# Side-chain changes at the interface of a minibinder and a DUF393 protein

The target is a DUF393 domain-containing protein from Chloroflexota, possibly a single domain of it: MSKPLRPRMIWDGDCEFCRIWIEVWRKITGDEIEYTPYQQAASDYPHIPTSEFQAAVHLVAVDGTHTTGAKAVLGSLSSRHSWRWMLTLYNHLPLFRILSEGLYNHVATHRNFYLKITQLVFRK

The starting binder has 64 residues: EEELIEELHELLEEEDDEEVAQAAFFIIGAIAAERIGNPEAAEFFKRMAREMIKRIKEKKKKRQ

This is the structural model for those sequences.
């Protein structure tokens, strides 16, 4: 059962930093993307260790293809026209791809630092 | 950085669309780059955030 009816974004439900951004992304993508915590979805993907879901978001396409990290984020956001240009750059510019995955990994390994900044920007 | 955050908060109160989220991404990047000590990256993210906010304000003006 690895082929969802809609593209599925799997994220760490215990990660506060992740939760903030999942809610932002959910508002952008609406019904185009299913956002499911790995705590609910992991039984559908028994060959994927929990640590991989904790390390990065996973996007499972309708055809069952898995992407992670920056590609997964841009892939889910590309369901909206105003964000599609980022996925296009990712696919056609190797430097953009390398930098975006590097940035994603840097942010994912320093979540507390970026959580504080994210809270500052979105708090009124 | 406080100027950009204030402008974003004004937009968040009146606009809740994907362009405002894009501006937020760039402002977060600018603040992070400043705190890490990378002024070239900070300036890049600030420039992107300002352009995004400008486009949002122009779009808002046309609707009114």
């Amino acid at each position: 059962m690895s082929k969802p009816l809609r593209p599925r974004m799997i994220w760490d439900g215990d990660c506060e930093f992740c939760r903030i951004w999942i809610e932002v992304w959910r508002k952008i993508t609406g019904d185009e993307i299913e956002y499911t915590p790995y705590q609910q979805a992991a039984s559908d993907y028994p060959h994927i260790p929990t640590s991989e879901f904790q390390a990065a978001v996973h996007l499972v396409a309708v055809d069952g293809t898995h992407t992670t990290g920056a590609k997964a984020v841009l892939g889910s956001l590309s369901s909206r026209h105003s964000w599609r240009w980022m996925l296009t750059l990712y696919n056609h510019l190797p430097l953009f791809r390398i930098l975006s995955e590097g940035l994603y990994n840097h942010v994912a390994t320093h979540r507390n630092f970026y959580l504080k900044i994210t809270q500052l920007v979105f708090r009124k | 950085e406080e100027e950009l955050i204030e402008e974003l908060h004004e937009l968040l109160e009146e606009e809740d669309d994907e362009e405002v989220a894009q501006a937020a991404f760039f402002i977060i990047g600018a603040i992070a780059a400043e705190r890490i000590g990378n002024p070239e990256a900070a300036e890049f993210f600030k420039r992107m955030a300002r352009e995004m906010i400008k486009r949002i304000k122009e779009k808002k003006k046309k609707r009114q």

The site is largely helical. The binder's second helix lies across target Trp21, Ile28, Trp83 and the stretch from Phe113 to Phe122, while its first helix meets target Leu120, Val121 and Arg123. Target Lys27, Arg80 and Ser82 supply polar contacts.

All structures and outcomes here are computed, not measured. Each variant is built on the running best and compared with it. Changes always refer to the binder, and the residues they contact belong to the target.

## The loop and the central helix

In p.Asp16Tyr/p.Ile36Met, the loop aspartate being replaced forms a salt bridge with target Lys27, and the isoleucine only grazes His106, Phe113 and Tyr114. The model predicts improved binding, and this variant becomes the running best. Tyr16 lies against target Val24, Lys27 and Phe122, while Met36 reaches Gly102, Leu103 and His106. Added nonpolar contact plausibly outweighs the lost salt bridge, although either change could be responsible.

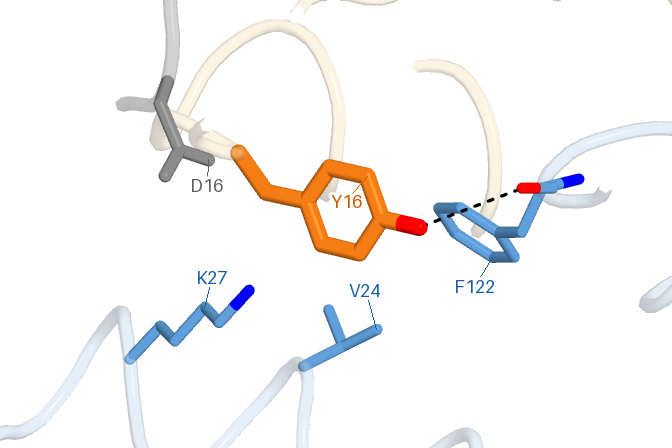
The p.Asp16Tyr change beside target Val24, Lys27 and Phe122, with the old side chain gray, the new one orange and target residues blue. Throughout, dashed lines are the polar contacts of just the one model drawn; a bond that most other predictions lack is treated as absent in the text.

The variant p.His9Ser/p.Glu18Asp shortens two polar residues. His9 hydrogen-bonds to the backbone of target Leu120, Val121 and Arg123, and Glu18 pairs with Arg80 and bonds to Ser82. Carrying both changes, the binder is predicted to be about as strong as the running best, which stays. Ser9 retains only the hydrogen bond to Arg123, whereas Asp18 keeps its partners and adds a bond to Trp83. A loss and a gain may be cancelling.

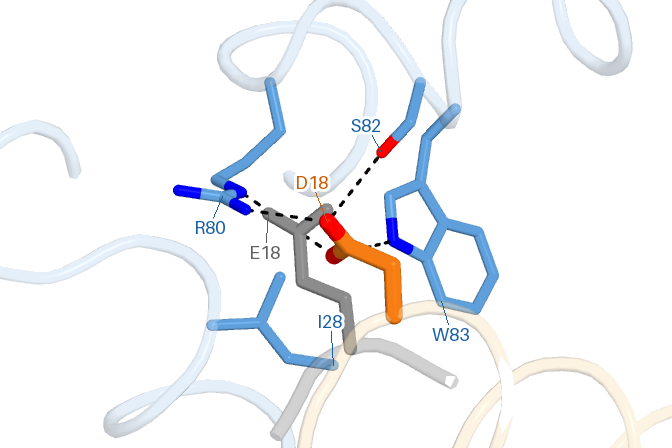
The p.Glu18Asp change with target Ile28, Arg80, Ser82 and Trp83.

In p.Ile28Thr/p.Met36Ile/p.Ala41Met, the original residues touch target Tyr114 and Ile117, the Gly102–His106 patch, and Leu99, respectively. The computed verdict is that binding is destabilized. Thr28 touches Trp21 instead, Ile36 keeps only His106, and Met41 adds Leu103. Thinner hydrophobic cover at binder positions 28 and 36 is a likely cost.

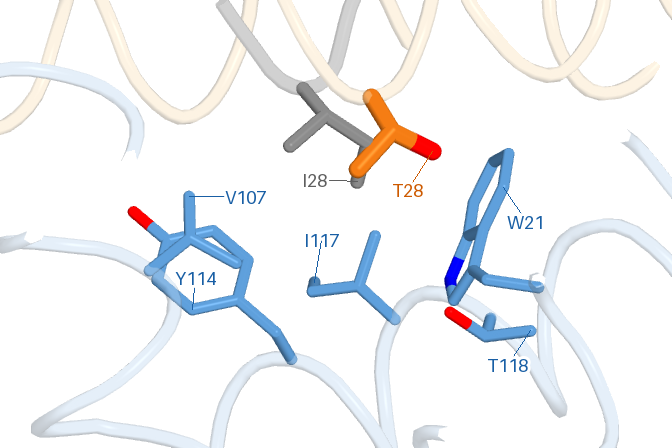
The p.Ile28Thr change among target Trp21, Val107, Tyr114, Ile117 and Thr118.

The pair p.Glu18Phe/p.Ala21Gln replaces the acid that engages target Arg80 and Ser82 and an alanine resting on target Ile28. Checked in silico, it looks like a large downgrade. No reliable binding arrangement emerges, so new contacts cannot be described. Phenylalanine cannot form a salt bridge, and glutamine may crowd the alanine's space.

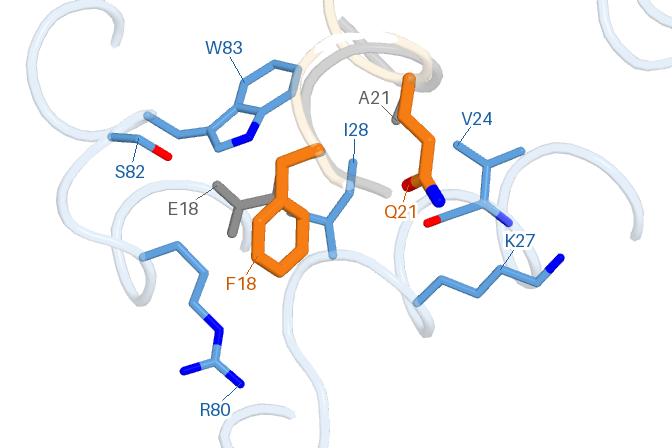
The p.Glu18Phe/p.Ala21Gln changes near target Lys27, Ile28, Arg80, Ser82 and Trp83.

In p.Ile5Leu/p.Ala24Phe, the isoleucine starts against target Leu120 and Val121, and the alanine against Trp21 and Phe122. For binding, the pair is predicted to be strongly detrimental. Leu5 adds Ile117, and Phe24 adds Ile117, Thr118 and Val121, while binder His9, Ala32 and Phe44 each lose some packing. The contacts do not explain so large a drop.

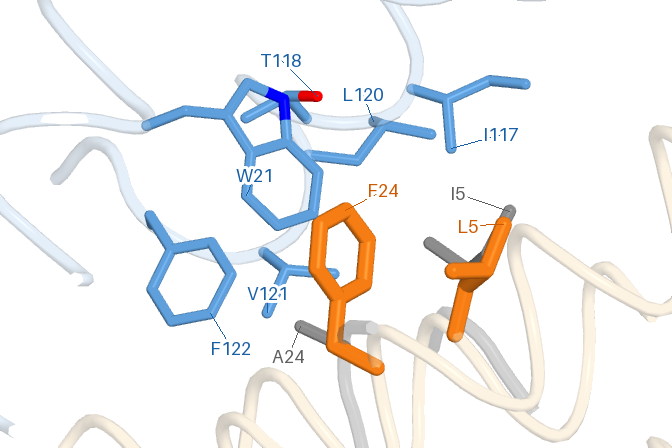
The p.Ala24Phe/p.Ile5Leu changes with target Trp21, Ile117, Thr118, Leu120, Val121 and Phe122.

## Around target Trp83

The variant p.Glu18Asp/p.Phe45His alters the partner of target Arg80 and Ser82, along with a third-helix ring touching Leu103. The model indicates improved binding, and both changes enter the running best. Asp18 again keeps the salt bridge and adds a hydrogen bond to Trp83, while His45 only brushes Leu99 and Leu103. The shorter acid may fit this polar cluster more snugly, but its earlier pairing was neutral, so the credit cannot be assigned.

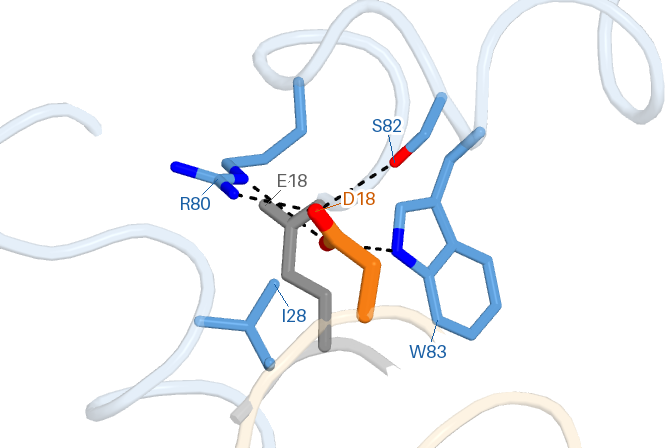
The p.Glu18Asp change beside target Ile28, Arg80, Ser82 and Trp83.

In p.Ala21Ile/p.Arg35Glu, the alanine sits against target Ile28 and Trp83, and the arginine against Phe113. With these changes, the binder is predicted to be much weaker than the running best. Glu35 still touches Phe113 and Ile21 adds Val24 and Phe122, but binder Ala24 loses Trp21 and Phe122, and binder Ile28 loses Ile117. The branched side chain may lever the helix out of place, and the charge reversal could also contribute.

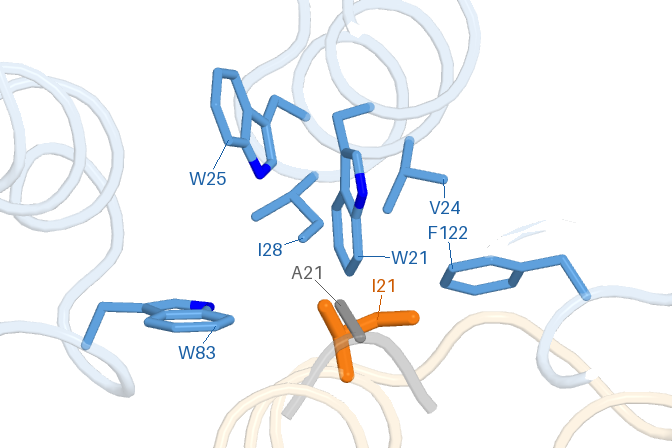
The p.Ala21Ile change among target Trp21, Val24, Trp25, Ile28, Trp83 and Phe122.

The pair p.Gln22Asn/p.Phe26Leu trims a glutamine that bonds to the backbone of target Ser82 and lies on Trp83 and Met86, and a ring covering Trp85 and Met86. The computed effect on binding is strongly destabilizing. Asn22 scarcely reaches Trp83, and Leu26 makes no consistent contact. Both appear too short to span the gap.

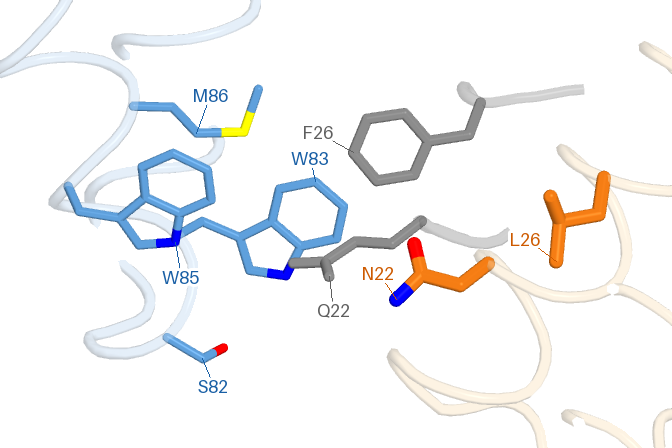
The p.Gln22Asn/p.Phe26Leu changes facing target Ser82, Trp83, Trp85 and Met86.

The variant p.His9Ser/p.Ala21Ile affects the histidine, now bonded to the backbone of target Leu120 and Val121, and the alanine on target Ile28 and Trp83. In silico, it looks like a downgrade. Ser9 keeps those bonds but stops packing against Val121. Ile21 is accompanied by the same losses at binder positions 24 and 28 as before, which supports the idea of crowding.

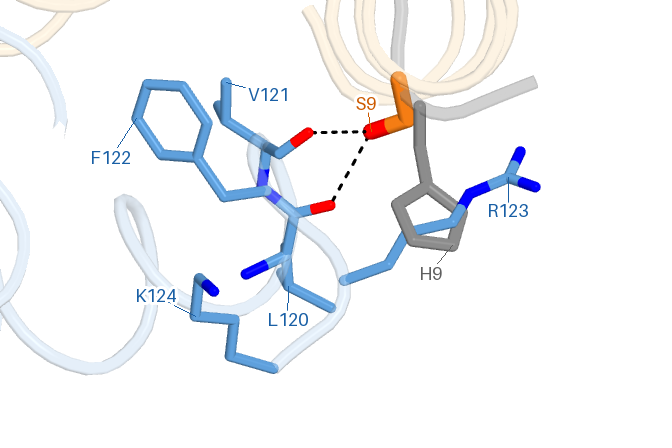
The p.His9Ser change alongside target Leu120, Val121, Phe122, Arg123 and Lys124.

In p.Leu12Trp/p.Gln22Val, the leucine touches target Phe122, and the glutamine contacts Ser82, Trp83 and Met86. The pair is predicted to be highly detrimental to binding, and the model cannot place the binder with confidence. Valine lacks the amide that bonds to Ser82, and tryptophan may be too bulky for the loop.

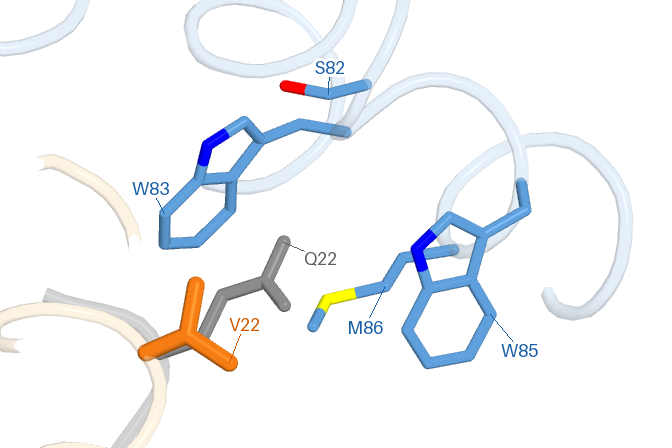
The p.Gln22Val change near target Ser82, Trp83, Trp85 and Met86.

## The face from target Phe113 to Arg123

The variant p.Ala24Tyr/p.Ile28Leu changes the residues lying on target Trp21 and Phe122 and on Tyr114 and Ile117, respectively. The model predicts severely impaired binding. Tyr24 adds Val121 and hydrogen-bonds to Thr118, but Leu28 loses Ile117, and binder Ile5 and Leu8 come away from the target. The new hydrogen bonds may not repay the disturbed packing.

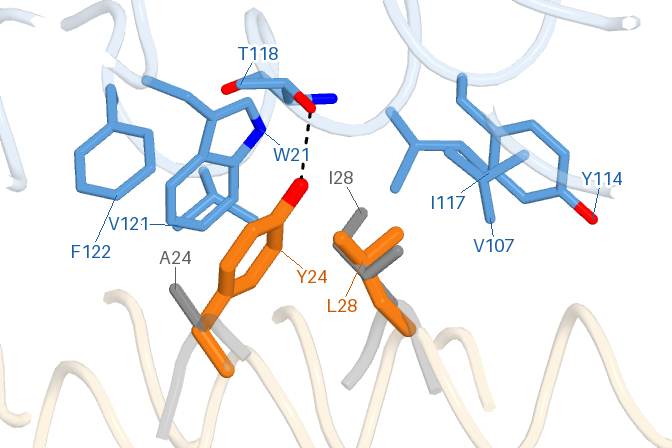
The p.Ala24Tyr/p.Ile28Leu changes with target Trp21, Tyr114, Ile117, Thr118, Val121 and Phe122.

In p.Ile5Glu/p.Val20Phe/p.Ala24Phe, the isoleucine contacts target Leu120 and Val121, the valine grazes Phe122, and the alanine touches Trp21 and Phe122. So changed, the binder is predicted to be stronger, and it becomes the running best. Phe20 covers Val121 and Phe122, Phe24 adds Thr118 and Val121, Glu5 adds Ile117, and binder Glu6 gains a salt bridge with Arg123. The two rings plausibly fill this hydrophobic patch together. Since Phe24 fared badly alongside Leu5, its value seems to depend on its neighbours.

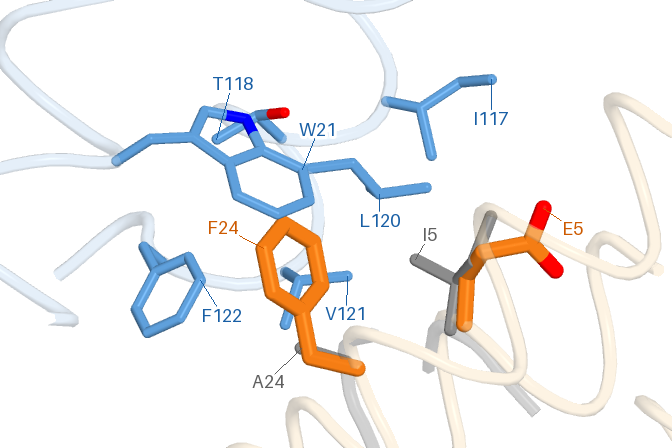
The p.Ala24Phe/p.Ile5Glu changes with target Trp21, Ile117, Thr118, Leu120, Val121 and Phe122.

The variant p.Leu8Ile/p.Glu14Asp/p.Ile31Leu makes three conservative swaps. Leu8 touches target Val121, the Glu14 backbone bonds to Lys27, and Ile31 lies on Phe113, Tyr114 and Ile117. The computed verdict is strongly destabilizing, with no dependable model of the complex. Exact side-chain shape may matter here, but the cause is unresolved.

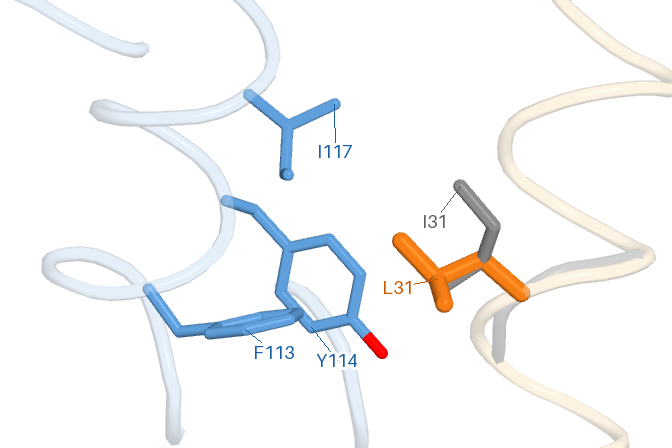
The p.Ile31Leu change facing target Phe113, Tyr114 and Ile117.

## Contacts around target Trp21 and Val24

The pair p.Tyr16Trp/p.Gln22Phe enlarges the loop ring on target Val24, Lys27 and Phe122, and replaces the glutamine bonded to Ser82. Checked in silico, it looks like a major downgrade, and the binder's position is again uncertain. Like the other replacements for Gln22, phenylalanine presumably forfeits the hydrogen bond, though Trp16 may also fit poorly.

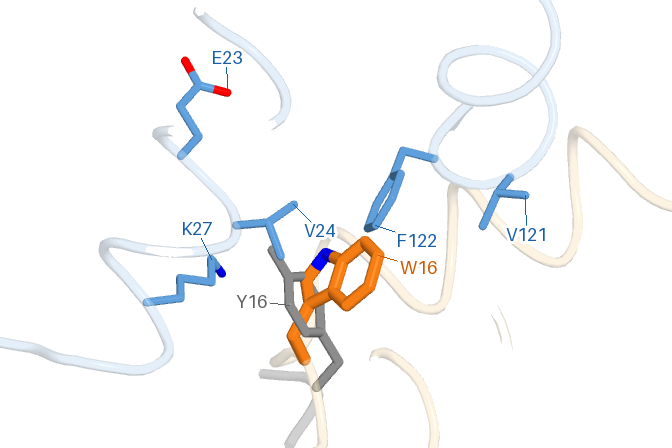
The p.Tyr16Trp change, laid onto the earlier design's pose, near target Glu23, Val24, Lys27, Val121 and Phe122.

In p.Phe25Met/p.Lys59Arg, the ring sits among target Trp21, Val73 and Trp83, while the lysine has no regular partner. For binding, the predicted effect is strongly detrimental. Met25 keeps both tryptophans and trades Val73 for Leu77, and Arg59 likewise makes no lasting contact. A flexible chain probably fills this aromatic pocket less well than a flat ring.

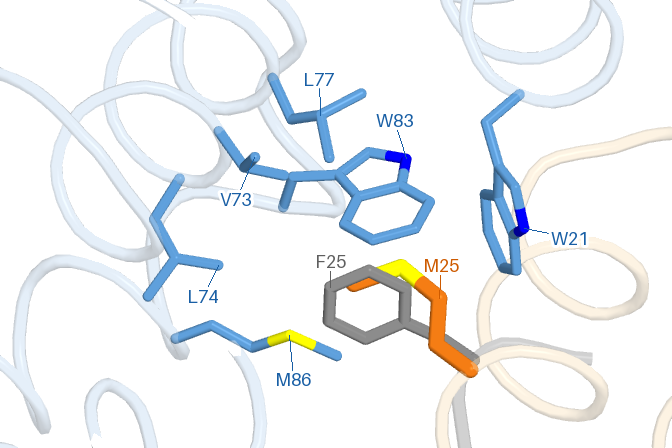
The p.Phe25Met change among target Trp21, Val73, Leu74, Leu77, Trp83 and Met86.

The variant p.Glu6Phe/p.Phe25Ala replaces the salt-bridge partner of target Arg123 and the same pocket ring. The model predicts greatly impaired binding. Phe6 finds no stable partner, and Ala25 only skims Trp21. Both the emptied pocket and the lost charge pair are likely costs.

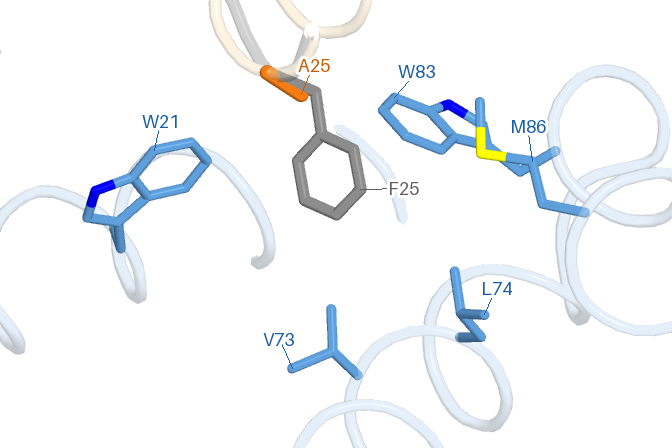
The p.Phe25Ala change with target Trp21, Val73, Leu74, Trp83 and Met86.

In p.Tyr16Leu/p.Ala41Gln, the tyrosine spans target Val24, Lys27 and Phe122, and the alanine touches Leu99. Carrying these changes, the binder is predicted to be weaker than the running best. Gln41 keeps Leu99, but Leu16 falls short of Phe122, and binder Glu14 loses its backbone bond to Lys27. The tyrosine's reach may help seat the loop.

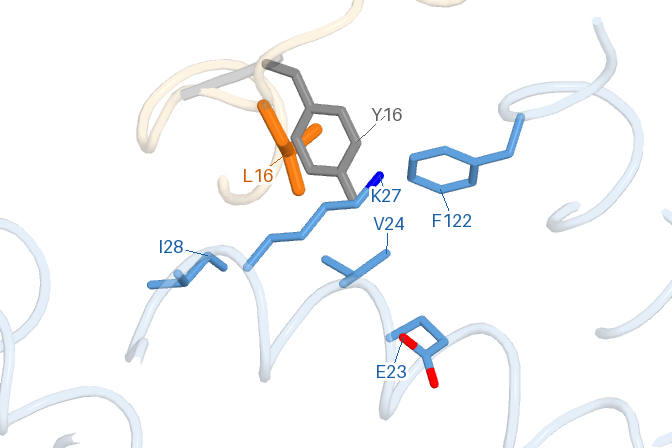
The p.Tyr16Leu change beside target Glu23, Val24, Lys27, Ile28 and Phe122.

The pair p.Phe24Ile/p.Arg35Tyr replaces the ring on target Trp21, Thr118, Val121 and Phe122, and the arginine on Phe113. The computed outcome is strongly destabilizing, and no trustworthy pose is found. Isoleucine may fit poorly beside binder Phe20, but the loss of Arg35 could matter as much.

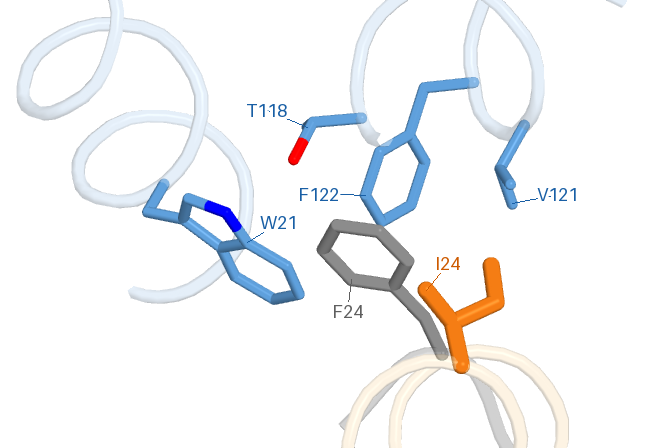
The p.Phe24Ile change facing target Trp21, Thr118, Val121 and Phe122.

## What the target asks of a binder

The best design overall carries p.Ile5Glu/p.Asp16Tyr/p.Glu18Asp/p.Val20Phe/p.Ala24Phe/p.Ile36Met/p.Phe45His. It is predicted to bind far better than the starting binder, and its interface is modelled with confidence.

Its sequence is: EEELEEELHELLEEEYDDEFAQAFFFIIGAIAAERMGNPEAAEFHKRMAREMIKRIKEKKKKRQ

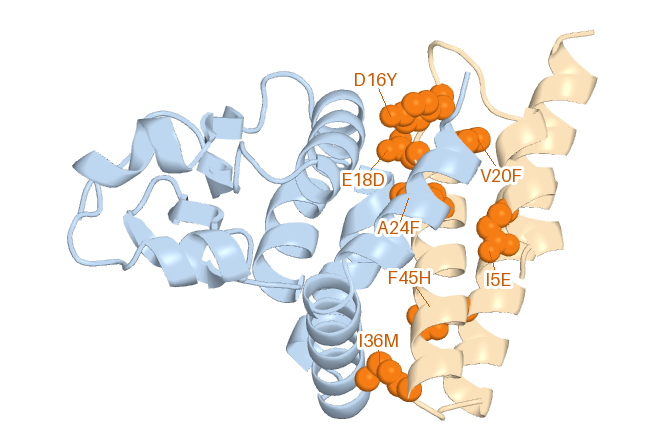
The final complex, with the target pale blue, the binder pale orange and the side chains that differ from the start as orange spheres.

Because changes were made in groups, preferences at single positions are inferences. The predictions favor a hydrophobic central helix, with Phe25 between target Trp21 and Trp83, Phe26 on Trp85 and Met86, and Phe20 and Phe24 together over Val121 and Phe122, accompanied by binder Glu5. They also favor isoleucines at binder positions 28 and 31 against target Tyr114 and Ile117, Tyr16 reaching from the loop to Phe122, and Met36 extending to Leu103.

Around this core, the favored binder offers a short acid at position 18 for target Arg80, Ser82 and Trp83, and a full-length Gln22 for the Ser82 backbone. It retains Glu6 and His9 near target Arg123, and Arg35 on Phe113.

The predictions argue against enlarging binder Ala21, replacing Gln22, giving up the ring at position 25, or assuming that leucine and isoleucine are interchangeable. Extra contacts at one position seem of little value when neighbouring residues lose theirs.